Scientist: The target is a DUF7716 domain-containing protein from Gammaproteobacteria.

Target sequence: MKLINVITDRSSLDESYTIYATTPWTKNSECVVEYEPDDGALPDAAKINGMKYFIEVFLLNEFVEGWLANSNVKPSDEEICQRVIYYAQNDA

Starting nanobody, numbered sequentially rather than by an antibody scheme: QLQLVESGGGLVQAGGSLRLSCTASGSTHSMGWFRQGPGKEREFVAYIVIRRGSKYYADSVKGRFTISRDNAKNTLYLQMNSLKSEDTAVYYCAARPKEDKSLRVWGKGTRVTVSS

Folding the sequences together gives this model.
């Protein structure tokens, strides 16, 4: 899956799941959306593909919701994706 | 290794209140509460990102639950008000260590039972 497509379709994701993505993170990064293992380790799909923790789905949804609520103009999918990547790199 | 110890669970009547506590043995990047009801997967309840102090809540608990933290005691709290039978679950404290946020550490859980 591409990171931009997962972020764009975020409303279809289970909020209890976590997004893992290949670094460096870009809109075209390969990613998986997995239930985080009970021991806190990377899920097998992330390990096999060399992916790192990106963001929990519940954080993604709450962050984007807050950002959109303060926007006068509806951002494009690409703008939302870039803003989420910046948040994951710098704030989360 | 980071360790988390929860307390404050118990039996309470519907409409009642409980306060859960979770003490962390070390520095955290983020902390939160998750719960697992009978026959269900573990689900997000409330979460704090420590650096900015941002707080997040599941829709099912918004307006009823309040997450907070005492930085001096390295202790996370969950104030649960207006409890419903649907809130019956084992509540888990979870944290991502400051030194490696790719990891998540879980407490052993504290049981909350809401009777009707």

Colleague: All the structures and binding effects we discuss are computed, not measured.

Scientist: What does Y47S do, at the start of the binder's CDR2?

Colleague: It is predicted to impair binding. Y47 rests its ring against F58 and L59, hydrophobic neighbours on a target helix. The serine candidate has no reliable modelled placement, but such a small, polar side chain probably leaves that patch poorly covered.

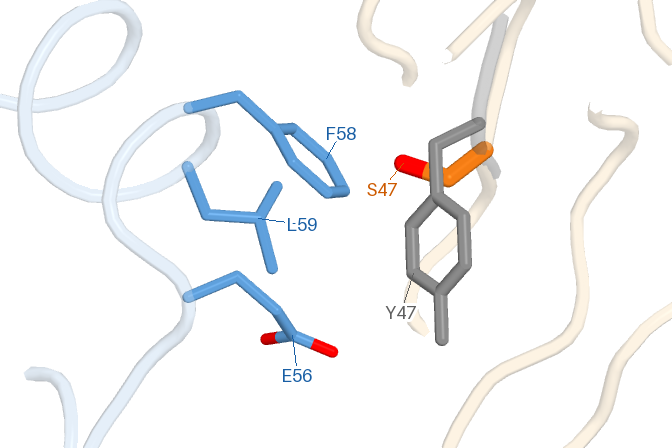
Y47S beside target E56, F58 and L59, with the old side chain gray, the new one orange and target residues blue. These views use one predicted model apiece and draw its polar contacts as dashes; the text follows the consensus of the predictions, so the two can differ.

Scientist: How about R104V, near the end of CDR3?

Colleague: It ranks about level with the running best, so R104 stays. Valine gives up the salt bridges to target E36 and E56 but keeps the backbone hydrogen bond with G40. Elsewhere, binder F34 loses target F58, while binder E41 and R42 gain contact with target Y35, which may offset the losses.

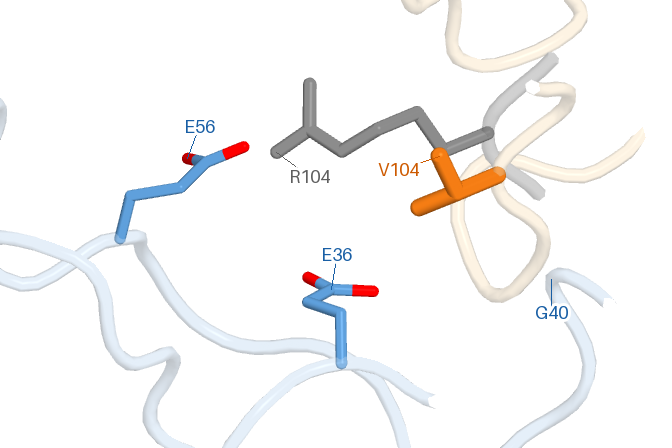
R104V with target E36, G40 and E56.

Scientist: And K101R, in the same loop?

Colleague: That is predicted to be harmless, though it brings no gain and isn't kept. Like lysine, arginine lies against the target's last residue, A92, and hydrogen bonds to its backbone. One long, positive side chain seems to stand in for the other here.

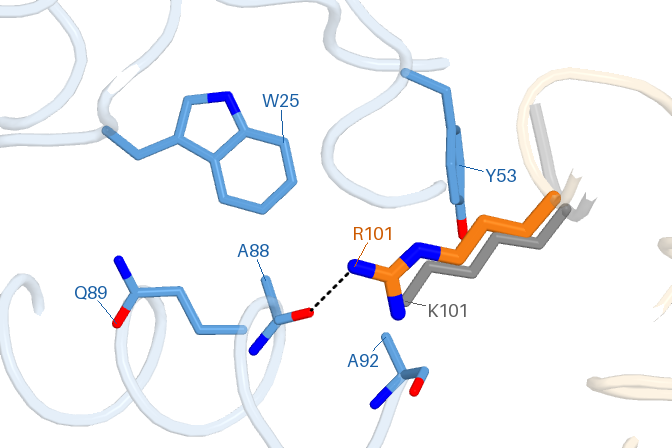
K101R near target Y53, A88 and A92.

Scientist: Back at binder position 47, what happens with Y47M?

Colleague: The ranking is essentially unchanged, and tyrosine stays. Methionine still reaches target F58 and L59, and binder S102 gains a hydrogen bond to the backbone of target Y53. A flexible hydrophobic chain apparently covers the helix about as well as an aromatic ring.

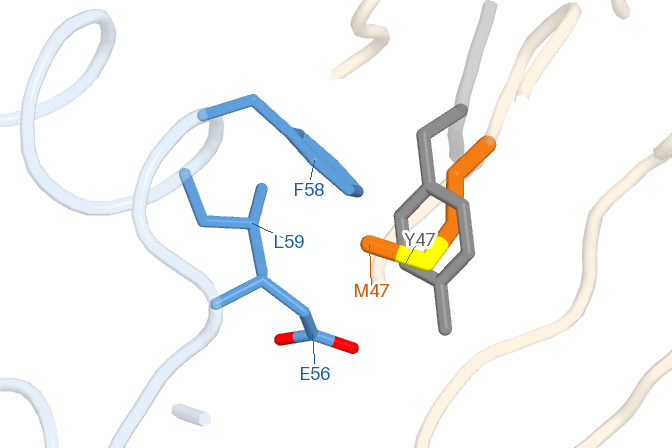
Y47M alongside target E56, F58 and L59.

Scientist: What comes of R51S, within CDR2?

Colleague: It is expected to neither help nor hurt, and is set aside. R51 forms a salt bridge with target D91 and a hydrogen bond to the backbone of N90, whereas serine only grazes D91. Those bonds seem to add little, perhaps because binder R52 also pairs with D91.

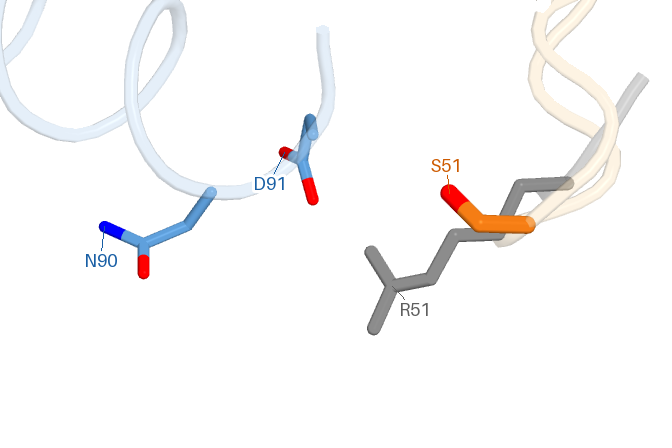
R51S with target N90 and D91.

Scientist: Where does Y47L rank?

Colleague: About even with the running best, which remains the starting design. Leucine keeps tyrosine's contact with target L59 but not with F58. Binder S102 again bonds to the backbone of target Y53, while some packing elsewhere is lost. Partial hydrophobic coverage appears to be enough in this candidate.

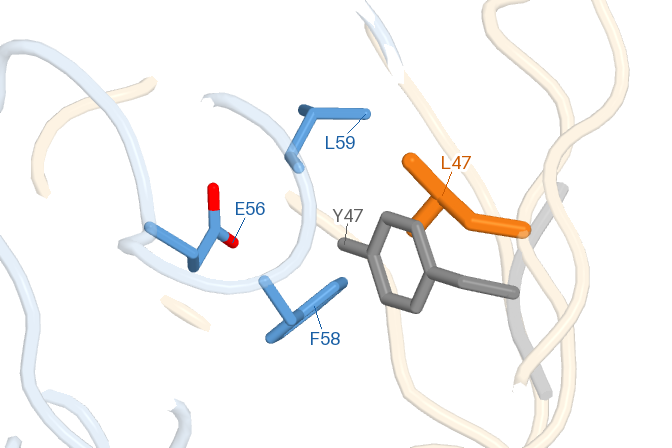
Y47L next to target E56, F58 and L59.

Scientist: And Y47R?

Colleague: That one is expected to hurt. Its position on the target is uncertain, so I can't describe new contacts. Arginine has plenty of length, but it would bring a charge to target F58 and L59, where tyrosine offers a largely nonpolar face.

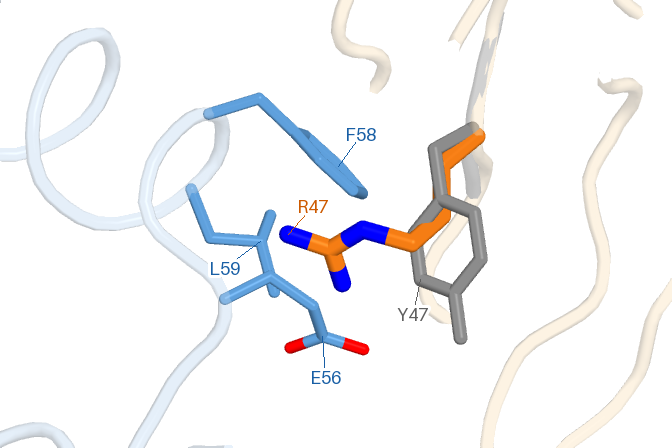
Y47R laid onto the earlier design's pose, with target E56, F58 and L59.

Scientist: What about R96L, early in CDR3?

Colleague: It ranks lower. R96 forms salt bridges with target E36 and E56 and leans against Y53. No trustworthy complex emerges with leucine, which is shorter and can't pair with either acid, so losing those bridges is a plausible cause.

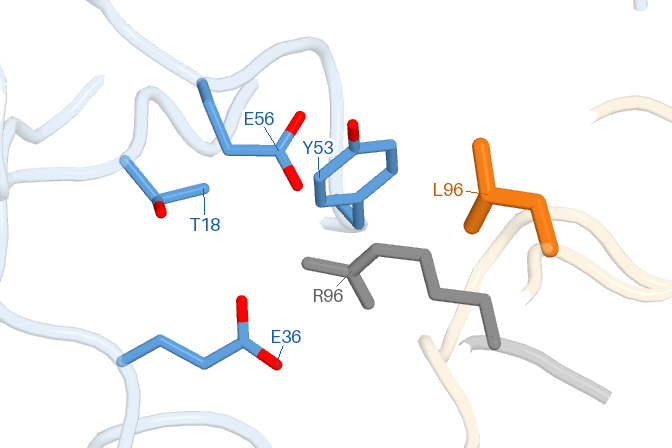
R96L among target T18, E36, Y53 and E56.

Scientist: How does Y47G fare?

Colleague: It is predicted to be harmful, and the bound arrangement is unclear. Glycine has no side chain to replace the ring against target F58 and L59. Taken together, the edits here suggest a need for uncharged, hydrophobic bulk, which tyrosine, methionine and leucine all supply.

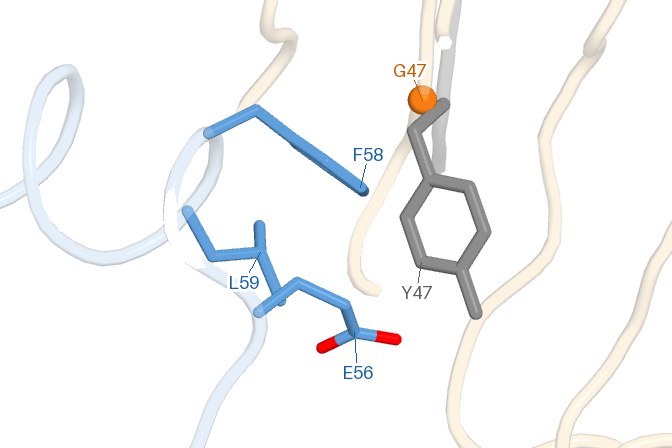
Y47G with target E56, F58 and L59.

Scientist: What does Y56H do, on the strand following the CDR2 loop?

Colleague: It is predicted to improve binding greatly, and this candidate becomes the running best. Histidine keeps tyrosine's contacts with target L59 and E62 but drops the hydrogen bond to Y87. Farther away, binder E41 and R42 gain hydrogen bonds to target Y17 and Y35, respectively, and binder D59 no longer sits near the like charge of target E62. Binder H29 and R104 each lose a bond to the target backbone. The local contacts don't explain the gain, though the smaller ring may let the whole nanobody settle differently.

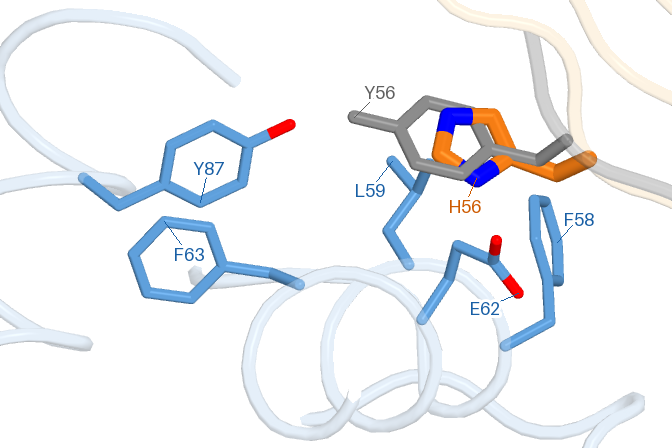
Y56H near target L59, E62 and Y87.

Scientist: With H56 carried forward, what is the effect of R96Y?

Colleague: The candidate ranks far lower and can't be placed with confidence. Tyrosine might in principle lie against target Y53 as arginine does, but it has no positive charge for E36 and E56. Bulk alone seems insufficient here.

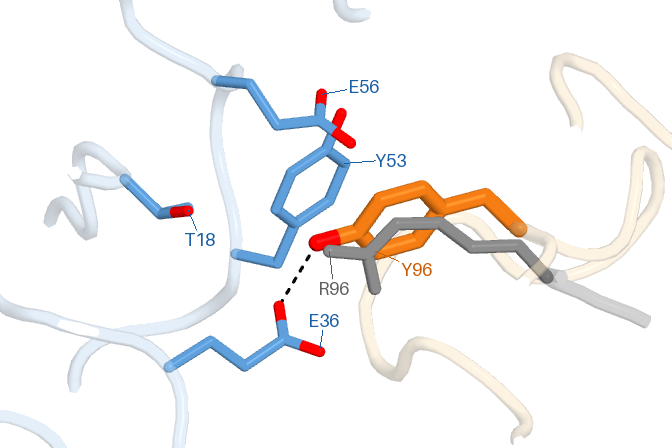
R96Y beside target T18, E36, Y53 and E56.

Scientist: And R96G?

Colleague: It is expected to hurt badly, again without a dependable structure. Glycine removes the side chain that bridges target E36 and E56 and touches Y53. Aliphatic, aromatic and minimal replacements all rank lower, which points to arginine's charge and reach as the likely requirement.

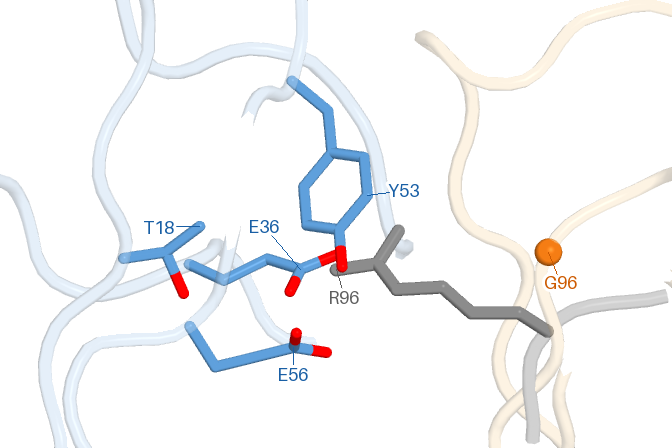
R96G with target T18, E36, Y53 and E56.

Scientist: How does K101L compare with the running best?

Colleague: It ranks higher and is carried forward. In the H56 design, K101 hydrogen bonds to the backbones of target A88 and A92. Leucine forfeits those bonds, stays against A92 and adds contact with target Y53. Binder R104 also regains its backbone bond with target G40. Nonpolar packing may be worth more here than bonds from a charged group that must shed water to make them.

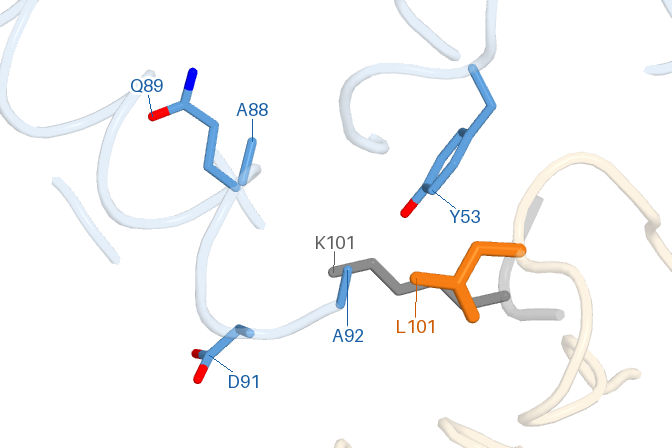
K101L near target Y53, A88 and A92.

Scientist: What if that leucine becomes arginine, L101R?

Colleague: That is predicted to impair binding severely, so leucine stays. Its fit against target Y53 and A92 gives way to an uncertain complex. Arginine is comparable to lysine in the starting design, but here it displaces a hydrophobic residue that probably suits the site better than either.

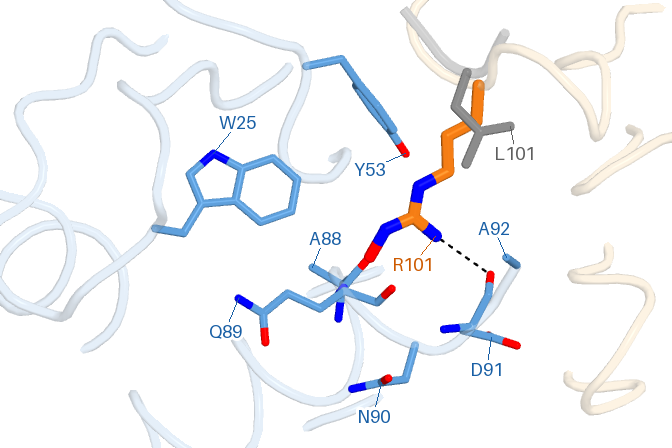
L101R with target W25, Y53, A88 and A92.

Scientist: Next door in CDR3, what about S102D?

Colleague: It is predicted to be helpful and joins the running best. Serine only brushes target G40 and Y53. Aspartate sits against target L42 and K52, forms a salt bridge with K52 and hydrogen bonds to the backbone of Y53. A short acid seems well matched to this spot, enough to outweigh a lost hydrogen bond between binder R42 and target Y35.

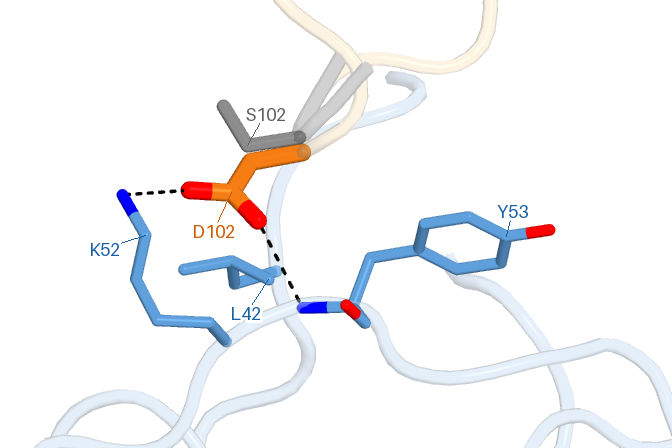
S102D beside target L42, K52 and Y53.

Scientist: With D102 in place, how does L101R rank?

Colleague: Lower than the running best, so L101 is retained. This time arginine has a modelled position, keeping contact with target Y53 and A92 and adding a hydrogen bond to the backbone of A88. However, binder H29 and E41 lose their bonds to target D91 and Y17, respectively. Those losses, or the cost of partly burying a charge, may outweigh the new bond.

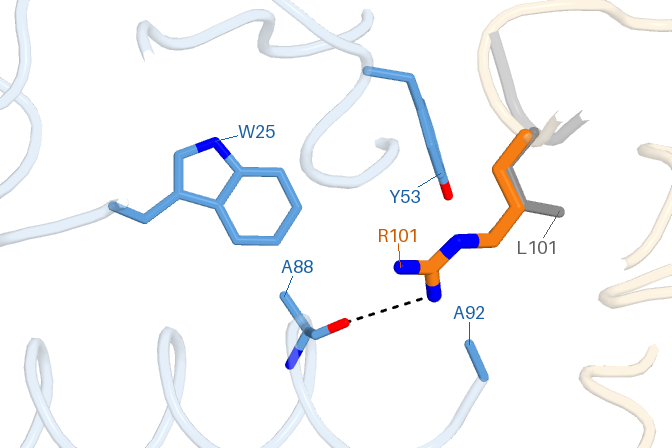
L101R among target W25, Y53, A88 and A92.

Scientist: What happens with H56A?

Colleague: It is predicted to be harmless but no better, and histidine stays. Alanine still touches target E62, though it loses the hydrogen bond to it and the contact with L59. Binder E41 also loses target Y17 and Y35 while escaping the like charge of D14. This suggests that Y56H owes more to removing tyrosine than to any particular bond from histidine.

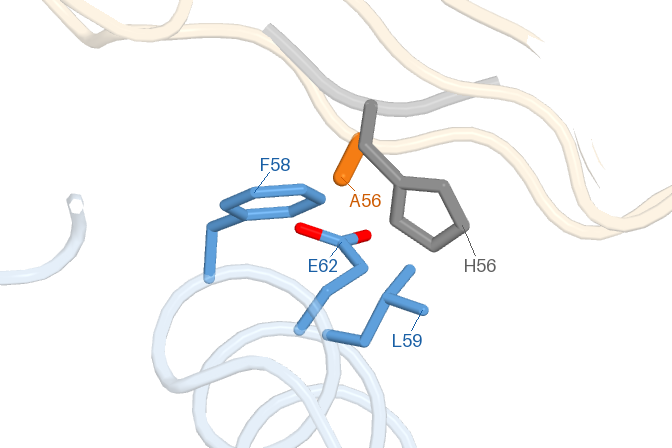
H56A with target F58, L59 and E62.

Scientist: And D102Y?

Colleague: It is expected to hurt considerably. Tyrosine lies against target Y53 but gives up the salt bridge with K52, the contact with L42 and the bond to the Y53 backbone. Binder R104 also loses its backbone bond with target G40. New contacts from binder R42 and W106 apparently can't make up for the small, charged anchor.

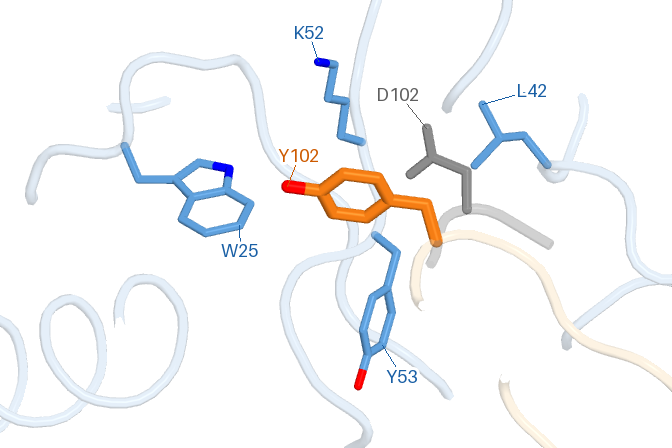
D102Y near target W25, L42, K52 and Y53.

Scientist: What does R51I do in CDR2?

Colleague: It leaves the ranking about the same and isn't adopted. In the running best, R51 only skims target D91 and A92, and isoleucine makes similarly faint contact with D91. As with serine, the side chain here seems to matter little.

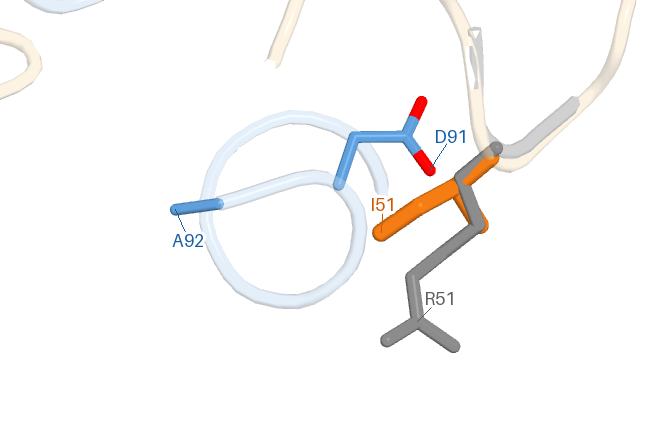
R51I beside target D91 and A92.

Scientist: Which candidate ranks highest overall?

Colleague: The one carrying Y56H, K101L and S102D. It ranks far higher than the start, and its interface is predicted with confidence.

Its sequence is: QLQLVESGGGLVQAGGSLRLSCTASGSTHSMGWFRQGPGKEREFVAYIVIRRGSKHYADSVKGRFTISRDNAKNTLYLQMNSLKSEDTAVYYCAARPKEDLDLRVWGKGTRVTVSS

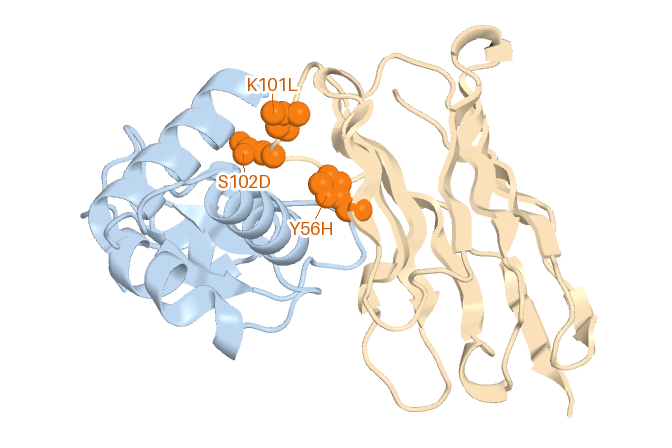
The whole final complex, with the target pale blue, the binder pale orange and the side chains that differ from the start as orange spheres.

Scientist: So what does this target want from a binder?

Colleague: The predictions favor a CDR3 that matches the mixed chemistry around target Y53. That means arginine at binder position 96 for target E36 and E56, a hydrophobic leucine at 101 for target Y53 and A92, and aspartate at 102 for target K52 and the Y53 backbone.

Against the target helix bearing F58, L59 and E62, they favor hydrophobic bulk at binder position 47, whether tyrosine, methionine or leucine, and something smaller than tyrosine at 56, such as histidine or alanine. Binder F34 and F44 also cover target F58, while binder R42 and K62 pair with target D38 and E62, though no edit tests their importance.

Binder position 51 looks permissive, and 104 accepts valine in the starting design, so a modelled salt bridge isn't always essential. The choices expected to hurt are a tiny side chain or arginine at 47, an uncharged residue at 96, arginine in place of leucine at 101, and a bulky aromatic in place of aspartate at 102.